# A nanobody against ribosomal protein uL23

An exposed phenylalanine in a helix near the N-terminus marked this site on large ribosomal subunit protein uL23 from Methanococcus maripaludis. No experiment stood behind the structures or binding outcomes described here; all were predictions.

Target sequence: MDAFDVIKTPIVSEKTMKLIEEENRLVFYVERKATKADVRAAIKELFDAEVADINTSITPKGKKKAYITLKDEYNAGEVAASLGIY

Starting nanobody (VHH): EVQLVESGGGLVKPGGSLRLSCAASGFTLGRRNMFWFRQAPGKEREFVSAIYASGRIKYADSVKGRFTISRDNAKNSLYLQMNSLRAEDTAVYYCVTPRVTFGELIYYWGQGTLVTVSS

Backbone model:
Amino acid sequence: MDAFDVIKTPIVSEKTMKLIEEENRLVFYVERKATKADVRAAIKELFDAEVADINTSITPKGKKKAYITLKDEYNAGEVAASLGIY
Amino acid sequence: EVQLVESGGGLVKPGGSLRLSCAASGFTLGRRNMFWFRQAPGKEREFVSAIYASGRIKYADSVKGRFTISRDNAKNSLYLQMNSLRAEDTAVYYCVTPRVTFGELIYYWGQGTLVTVSS
Repeated sequence: MDAFDVIKTPIVSEKTMKLIEEENRLVFYVERKATKADVRAAIKELFDAEVADINTSITPKGKKKAYITLKDEYNAGEVAASLGIY
Repeated sequence: EVQLVESGGGLVKPGGSLRLSCAASGFTLGRRNMFWFRQAPGKEREFVSAIYASGRIKYADSVKGRFTISRDNAKNSLYLQMNSLRAEDTAVYYCVTPRVTFGELIYYWGQGTLVTVSS
């Protein structure tokens, strides 16, 4: 699956900003059909970052959320900054 | 408004060189992940090269050693130096950047510049 089609929308809230700062974790809505492998590959292609762990869930409206923890040598805050979130 | 404008494409013989430029406006290019993609007629778009906000650079295997990506922050511009060009490099070349705008992840594409490698 094309990396540009996998990562949809960052979820930006007080809670998700704490995840970035305290747990090195980003939260995105992702393509409903995307697997964890698709998400991992997209993060590598888009941000040159390696993933330590991925958790996904489906919201009541049918959107897929991905909680993406980066490996320690990568910084979730820098990824967010590269997208203009900060 | 974010805009990307490519230039520098043209007709060149095999073994020749071209330098593509991508002028950015509406954002500071040097703090973003910047990409070159290309699309040949009848084919899917293909990754060519990236320069990340960190400064790290990546190339597709098919262009390694022949193409060089760079940026000039003073001119807010991205470049692709293409050497030892081959017929299979013929394509429309695009610069691309992902950015969050009004809460959505938007991939901004330039209009493209055509590179034709032919004898």

Numbering ran sequentially along each chain, without an antibody scheme. That phenylalanine, target Phe4, lay among binder Phe37, Val96, Tyr107 and Trp109. The binder's CDR1 and CDR2 loops met target Glu45 to Asp48, while CDR3 covered target Ile7 to Pro10, Leu83 and Ile85. Every replacement was made in the binder, and each mutant was compared with its template, the best design up to that point.

## The loops around target Leu46 and Leu83

Together, asparagine 33 to glycine, lysine 58 to tyrosine and proline 98 to glutamine were expected to lower affinity greatly. In the template, Asn33 of CDR1 hydrogen-bonded to the backbone of target Leu46, Pro98 of CDR3 rested on target Leu83, and Lys58 of CDR2 grazed the surface. The mutant could not be placed reliably. Adding a glycine and removing a proline may have loosened both contact loops.

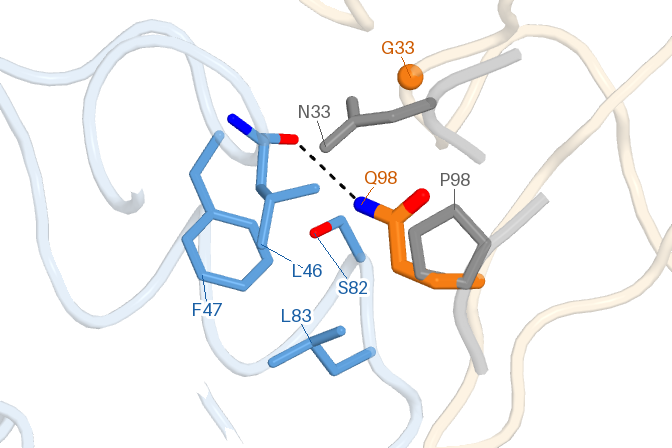
Proline 98 to glutamine and asparagine 33 to glycine near target Leu46 and Leu83, with old side chains gray, new ones orange and target residues blue. The close-ups each come from a single predicted structure, whose polar contacts are dashed; a bond that most other predictions lack is treated as absent in the text.

Introduced into CDR2, tyrosine 52 to isoleucine and alanine 53 to isoleucine were a large predicted setback. Tyr52 had hydrogen-bonded to the backbone of target Glu45 and lain against target Phe47 and Asp48, while Ala53 only brushed target Ser82. No dependable complex emerged, but isoleucine's lack of both ring and hydroxyl offered a plausible cause.

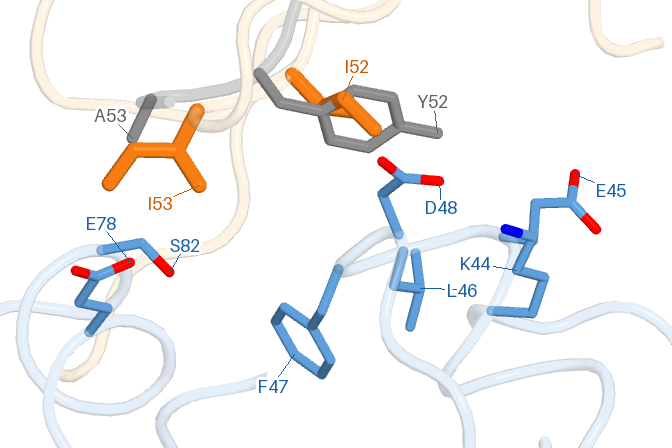
Tyrosine 52 to isoleucine and alanine 53 to isoleucine beside target Glu45, Phe47, Asp48 and Ser82.

The computed verdict on phenylalanine 35 to threonine, valine 96 to leucine and leucine 105 to isoleucine was sharply reduced binding. Phe35 of CDR1 had covered target Leu46; in CDR3, Val96 had met target Phe4, and Leu105 target Ile7 and Lys8. The mutant's position was uncertain. Reshaping these nonpolar contacts at once may have spoiled the fit.

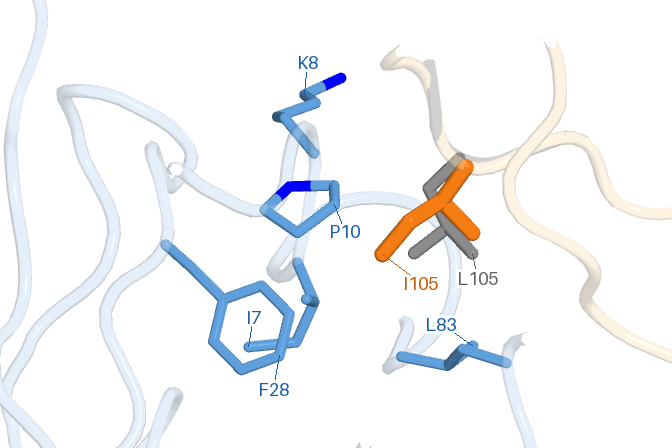
Leucine 105 to isoleucine beside target Ile7, Lys8 and Pro10.

The mutant with alanine 53 to isoleucine and leucine 105 to threonine looked like a step backward in the prediction. Ile53 settled against target Ser82, while Thr105 traded leucine's packing for a hydrogen bond to the backbone of target Lys8. The new contacts apparently did not repay the lost hydrophobic surface.

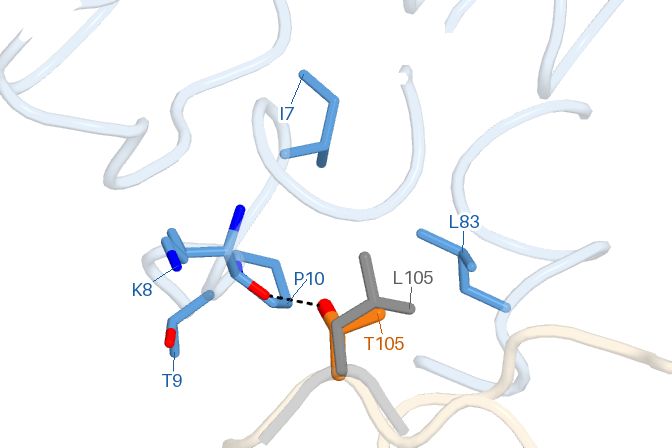
Leucine 105 to threonine along target Ile7 to Pro10.

With asparagine 33 to aspartate, phenylalanine 35 to arginine and valine 100 to phenylalanine, modelled binding deteriorated severely. Val100 of CDR3 had nestled among target Pro10, Leu83 and Ile85, its backbone bonded to that of Leu83. No convincing arrangement was found for the mutant. New charges near target Leu46 or an oversized ring in valine's place could each have been responsible.

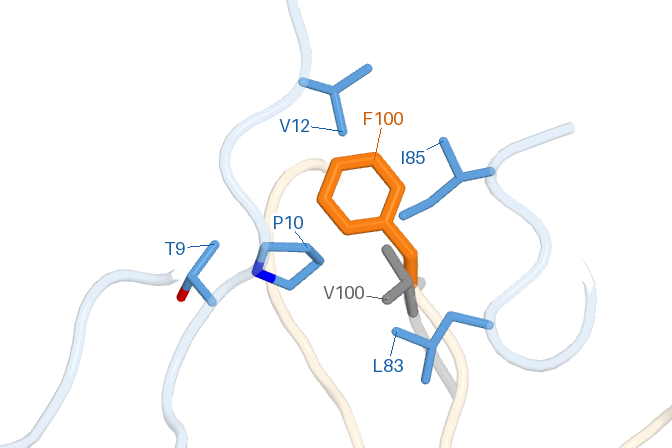
Valine 100 to phenylalanine among target Pro10, Leu83 and Ile85.

Asparagine 33 to phenylalanine with arginine 99 to histidine was expected to leave affinity about intact. Phe33 gave up the bond to target Leu46 but reached target Phe47, Val79, Ser82 and Leu83, and His99 in CDR3 bonded to the backbone of target Leu83. Elsewhere, the backbone of binder Arg31 bonded to target Ser82, and binder Leu105 left target Lys8. Gains and losses seemed to cancel, and the template was kept.

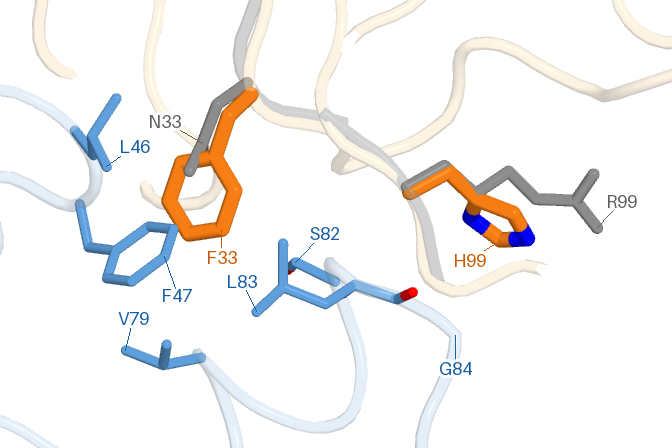
Asparagine 33 to phenylalanine and arginine 99 to histidine near target Phe47, Val79, Ser82 and Leu83.

Introduced together, arginine 31 to lysine, phenylalanine 35 to tyrosine and glycine 103 to tyrosine were a predicted setback. Lys31 stayed peripheral in CDR1, Tyr35 added a hydrogen bond to the backbone of target Leu46, and Tyr103 in CDR3 reached target Val12. These added contacts did not explain the decline.

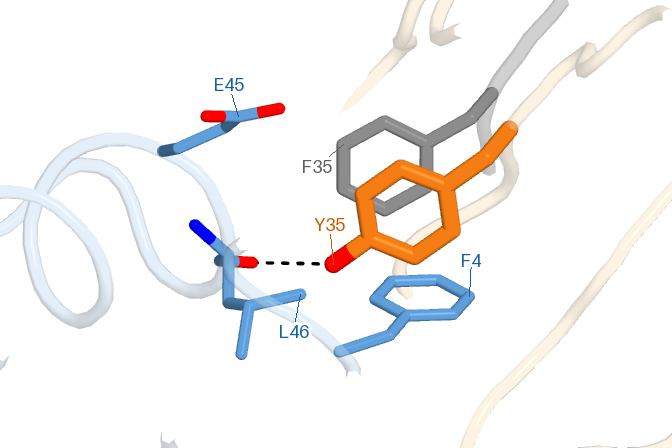
Phenylalanine 35 to tyrosine beside target Phe4, Glu45 and Leu46.

The verdict on asparagine 33 to lysine, lysine 58 to threonine and leucine 105 to alanine was much weaker predicted binding. The complex could not be modelled with confidence. A long, charged lysine may have fitted poorly where asparagine had met the target backbone, and alanine was probably too short to cover target Ile7 and Lys8.

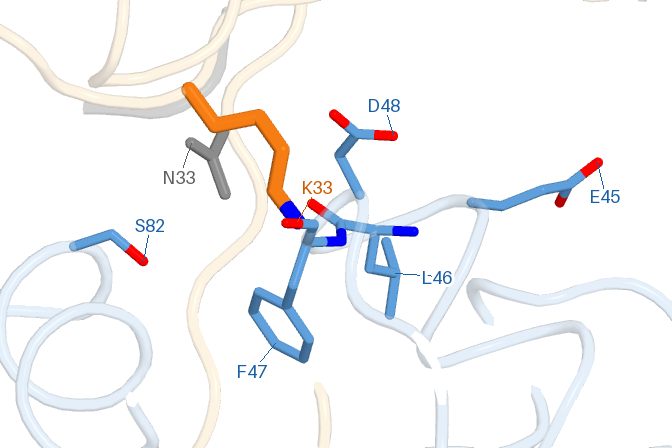
Asparagine 33 to lysine, laid onto the template's pose, near target Leu46, Phe47 and Ser82.

## The margins at target Ser82 and Asp48

The arginine 32 to valine mutant looked like an improvement in modelled binding and became the template. This CDR1 arginine had skimmed target Ala81, Ser82 and Gly84, and valine only brushed Ser82. No new contact accounted for the gain, although a compact, uncharged side chain may have been easier to accommodate at the rim.

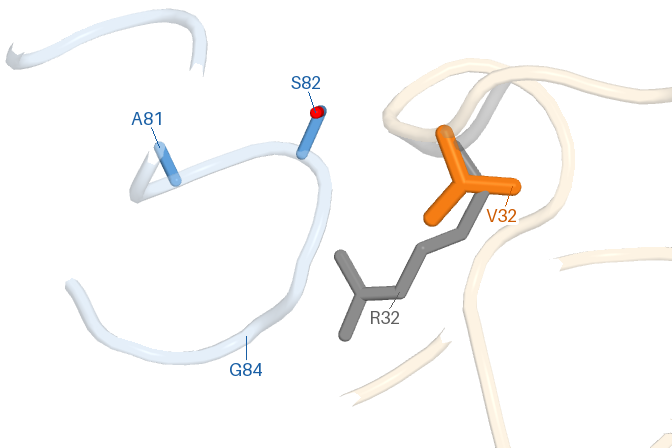
Arginine 32 to valine beside target Ala81, Ser82 and Gly84.

With asparagine 33 to serine and arginine 56 to proline, predicted binding fell far below that of the new template. The shorter Ser33 lost the hydrogen bond to target Leu46, and Pro56 in CDR2 lost arginine's salt bridge and packing with target Asp48. Either loss could have mattered, as could proline's constraint on the backbone.

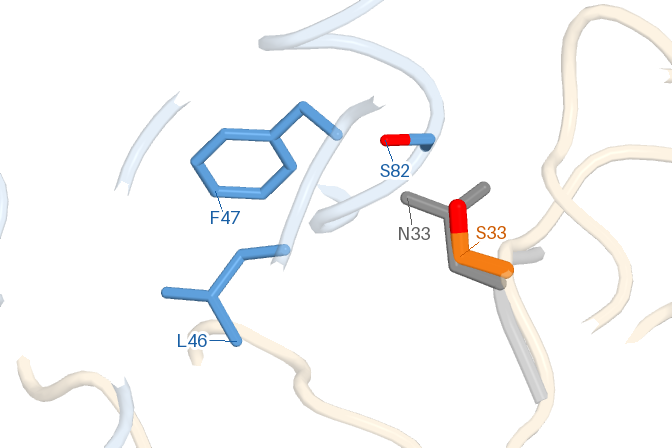
Asparagine 33 to serine near target Leu46, Phe47 and Ser82.

Phenylalanine 35 to serine, tyrosine 52 to histidine and proline 98 to tryptophan were expected to lower affinity steeply. Ser35 made no lasting contact, and His52 kept target Phe47 and Asp48 but lost the bond to target Glu45. Trp98 reached target Phe4 and bonded to the backbone of target Leu46, while binder Asn33 switched from that backbone to target Ser82. The large indole apparently could not make up for the lost contacts.

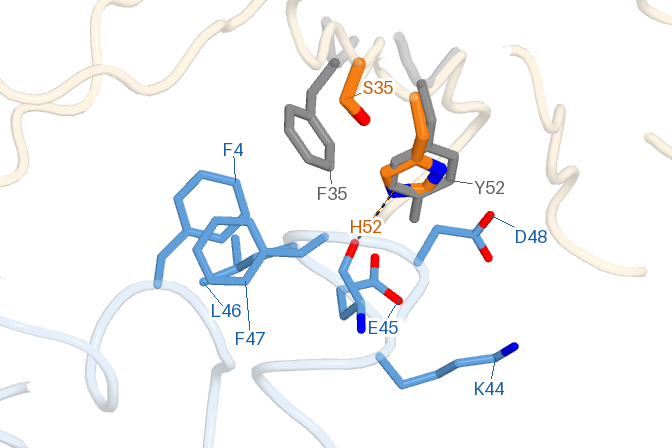
Tyrosine 52 to histidine and phenylalanine 35 to serine with target Phe4 and Glu45 to Asp48.

In combination, arginine 56 to tyrosine, valine 96 to isoleucine and glycine 103 to serine were a setback for computed binding. Ile96 still met target Phe4, and Ser103 remained marginal. Tyr56 lay against target Asp48 but could not pair with its charge, which made the missing salt bridge the likeliest cause.

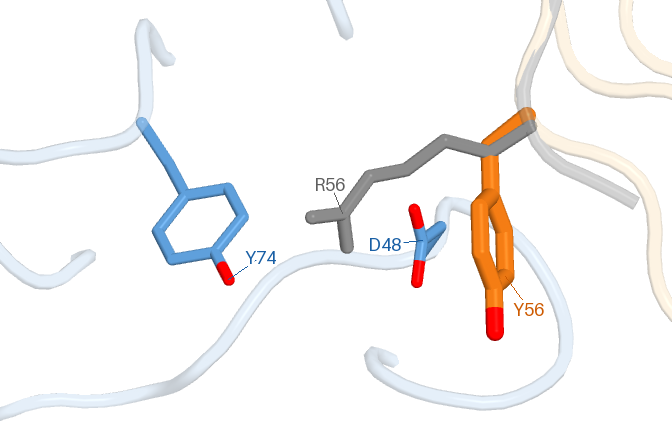
Arginine 56 to tyrosine beside target Asp48 and Tyr74.

## The target strand at Thr9 and the CDR2 flank

The verdict on phenylalanine 102 to glycine and glutamate 104 to isoleucine was improved predicted binding, and both CDR3 replacements entered the template. Position 102 had no persistent contact before or after, and position 104 still only grazed target Thr9. Binder Leu105, however, gained packing and a backbone hydrogen bond with Thr9. Glycine's flexibility or isoleucine's preference for an extended backbone may have let the loop settle against the strand.

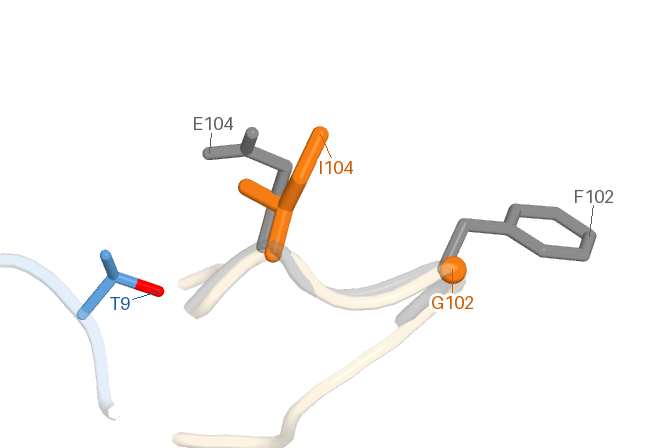
Glutamate 104 to isoleucine and phenylalanine 102 to glycine with target Thr9.

The mutant carrying lysine 58 to arginine and isoleucine 104 to arginine looked like a wash in the prediction and was not kept. In this template, Lys58 bonded to the backbone of target Lys44 and paired with target Asp48, but also sat near Lys44's positive charge. Arg58 leaned on target Glu45 instead, perhaps shedding attraction and repulsion alike. Arg104 stayed at the fringe of target Thr9.

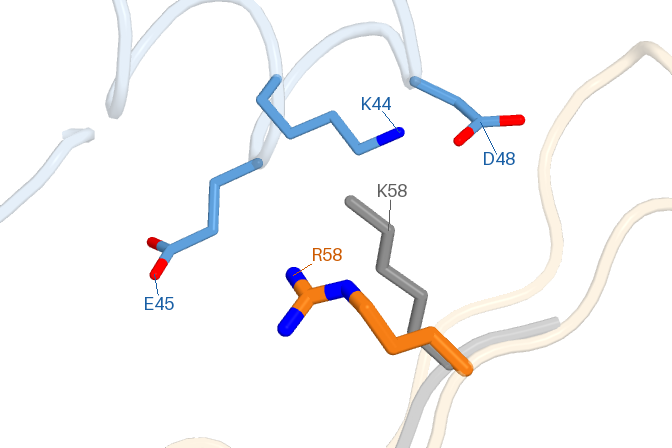
Lysine 58 to arginine near target Lys44, Glu45 and Asp48.

With valine 96 to isoleucine and leucine 105 to methionine, modelled binding persisted essentially unchanged, and the template stood. Ile96 maintained contact with target Phe4. Met105 kept the backbone bond to target Thr9 and contact with target Ile7 and Pro10, exchanging target Lys8 for Leu83. Another long hydrophobic side chain thus seemed acceptable along the strand.

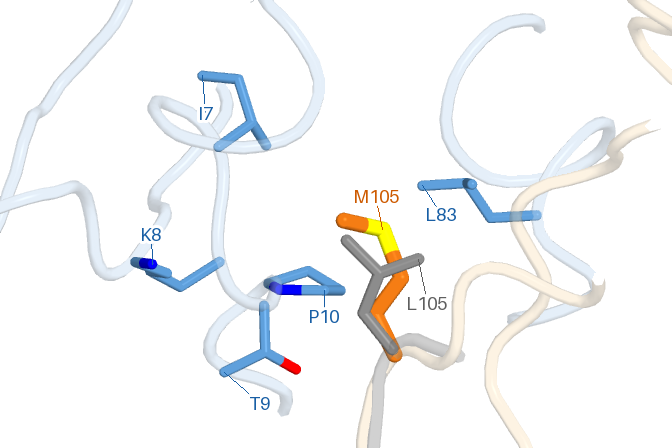
Leucine 105 to methionine beside target Ile7 to Pro10 and Leu83.

Tyrosine 52 to aspartate with proline 98 to leucine was expected to weaken affinity drastically. No trustworthy placement resulted. Aspartate removed the ring that had spanned target Glu45 to Asp48 and probably brought a repelling charge to that acidic stretch, while leucine may have disturbed CDR3 over target Leu83.

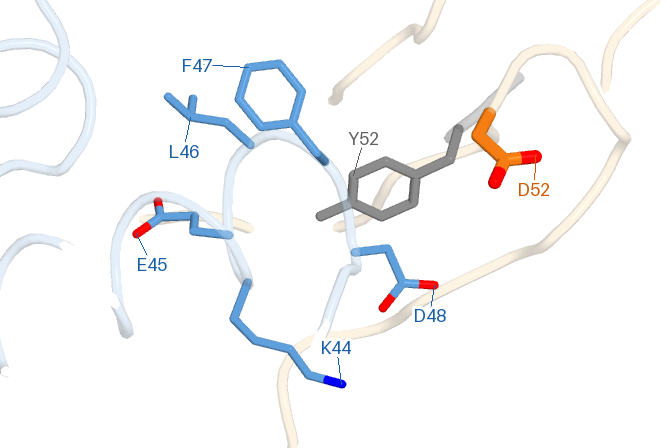
Tyrosine 52 to aspartate beside target Lys44 to Asp48.

Introduced into CDR3, leucine 105 to threonine and tyrosine 107 to alanine were a major predicted setback. Thr105 only skimmed the strand, without the backbone bond to target Thr9. Ala107 still touched target Phe4 but lost tyrosine's hydrogen bond to the backbone of target Ile7. Extra packing by binder Phe35, Pro98 and Val100 apparently could not offset those losses.

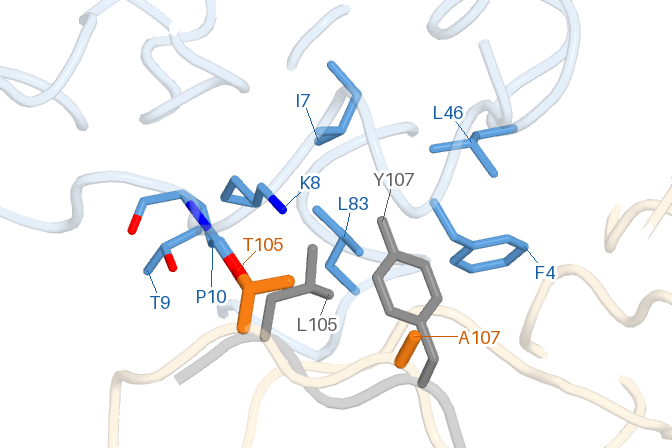
Leucine 105 to threonine and tyrosine 107 to alanine with target Phe4 and Ile7 to Pro10.

## The rim at target Lys44 and Leu83

The computed verdict on arginine 31 to alanine, lysine 58 to asparagine and arginine 99 to isoleucine was improved binding, and this mutant became the template. Ala31 and Ile99 remained peripheral, while Asn58 withdrew from target Lys44 and Asp48. Binder Asn33 gained a hydrogen bond to target Ser82, the binder's framework Phe47 met target Glu45, and binder Leu105 lost target Ile7. Trimming long, positive side chains may have let the central contacts seat better, though no single replacement could be credited.

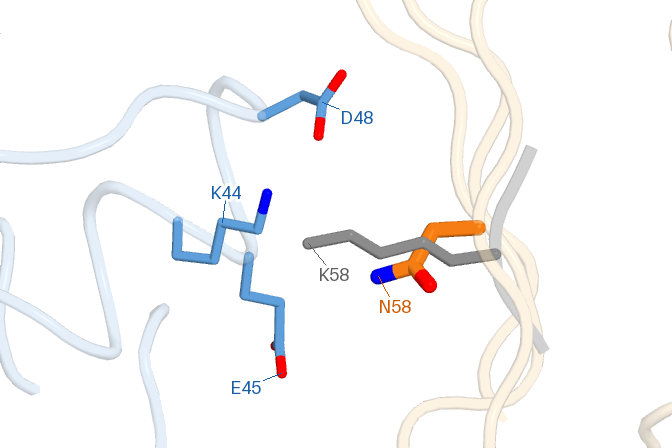
Lysine 58 to asparagine near target Lys44, Glu45 and Asp48.

The isoleucine 99 to valine mutant looked like a step backward for predicted binding and was set aside. Both side chains only brushed target Leu83, but neighboring binder Pro98 lost its packing there. Position 99 may therefore have acted through the shape of the loop.

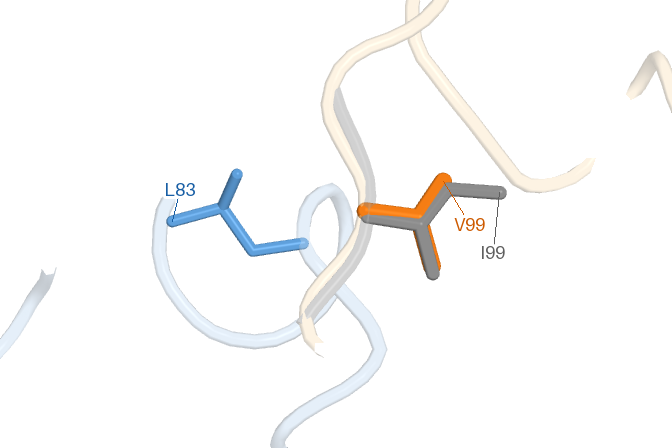
Isoleucine 99 to valine beside target Leu83.

## The whole interface

The best design carried arginine 31 to alanine, arginine 32 to valine, lysine 58 to asparagine, arginine 99 to isoleucine, phenylalanine 102 to glycine and glutamate 104 to isoleucine. It was predicted to bind far better than the start, with a confidently modelled interface.

Final sequence: EVQLVESGGGLVKPGGSLRLSCAASGFTLGAVNMFWFRQAPGKEREFVSAIYASGRINYADSVKGRFTISRDNAKNSLYLQMNSLRAEDTAVYYCVTPIVTGGILIYYWGQGTLVTVSS

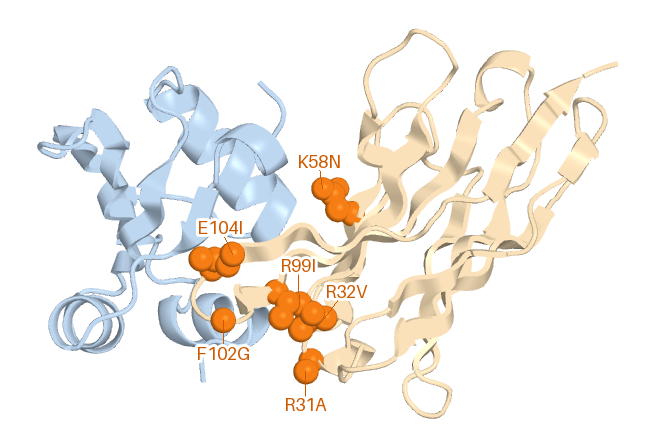
The final complex, with the target pale blue, the binder pale orange and side chains that differ from the start as orange spheres.

The predictions favored a hydrophobic enclosure for target Phe4, built from binder Phe35, Phe37, Val96, Tyr107 and Trp109, with framework Arg45 pairing with target Asp2 and Asp5. Along target Ile7 to Pro10, they favored leucine or methionine at binder position 105 and the hydrogen bond from Tyr107. Compact Pro98 and Val100 in the binder suited target Leu83 and Ile85.

At target Glu45 to Asp48, the favored partners were an aromatic hydrogen-bond donor at binder position 52, arginine at 56 and asparagine at 33, although phenylalanine at 33 was tolerated in one pairing. The improvements all came from replacements around the rim, mostly of charged residues by neutral ones.

The predictions argued against small or polar residues at binder positions 35 and 105, charges at 33, 35 or 52, and the loss of Arg56 or Pro98. Since most replacements came in groups, these preferences remained inferences; only valine over arginine at 32 and isoleucine over valine at 99 were compared in isolation.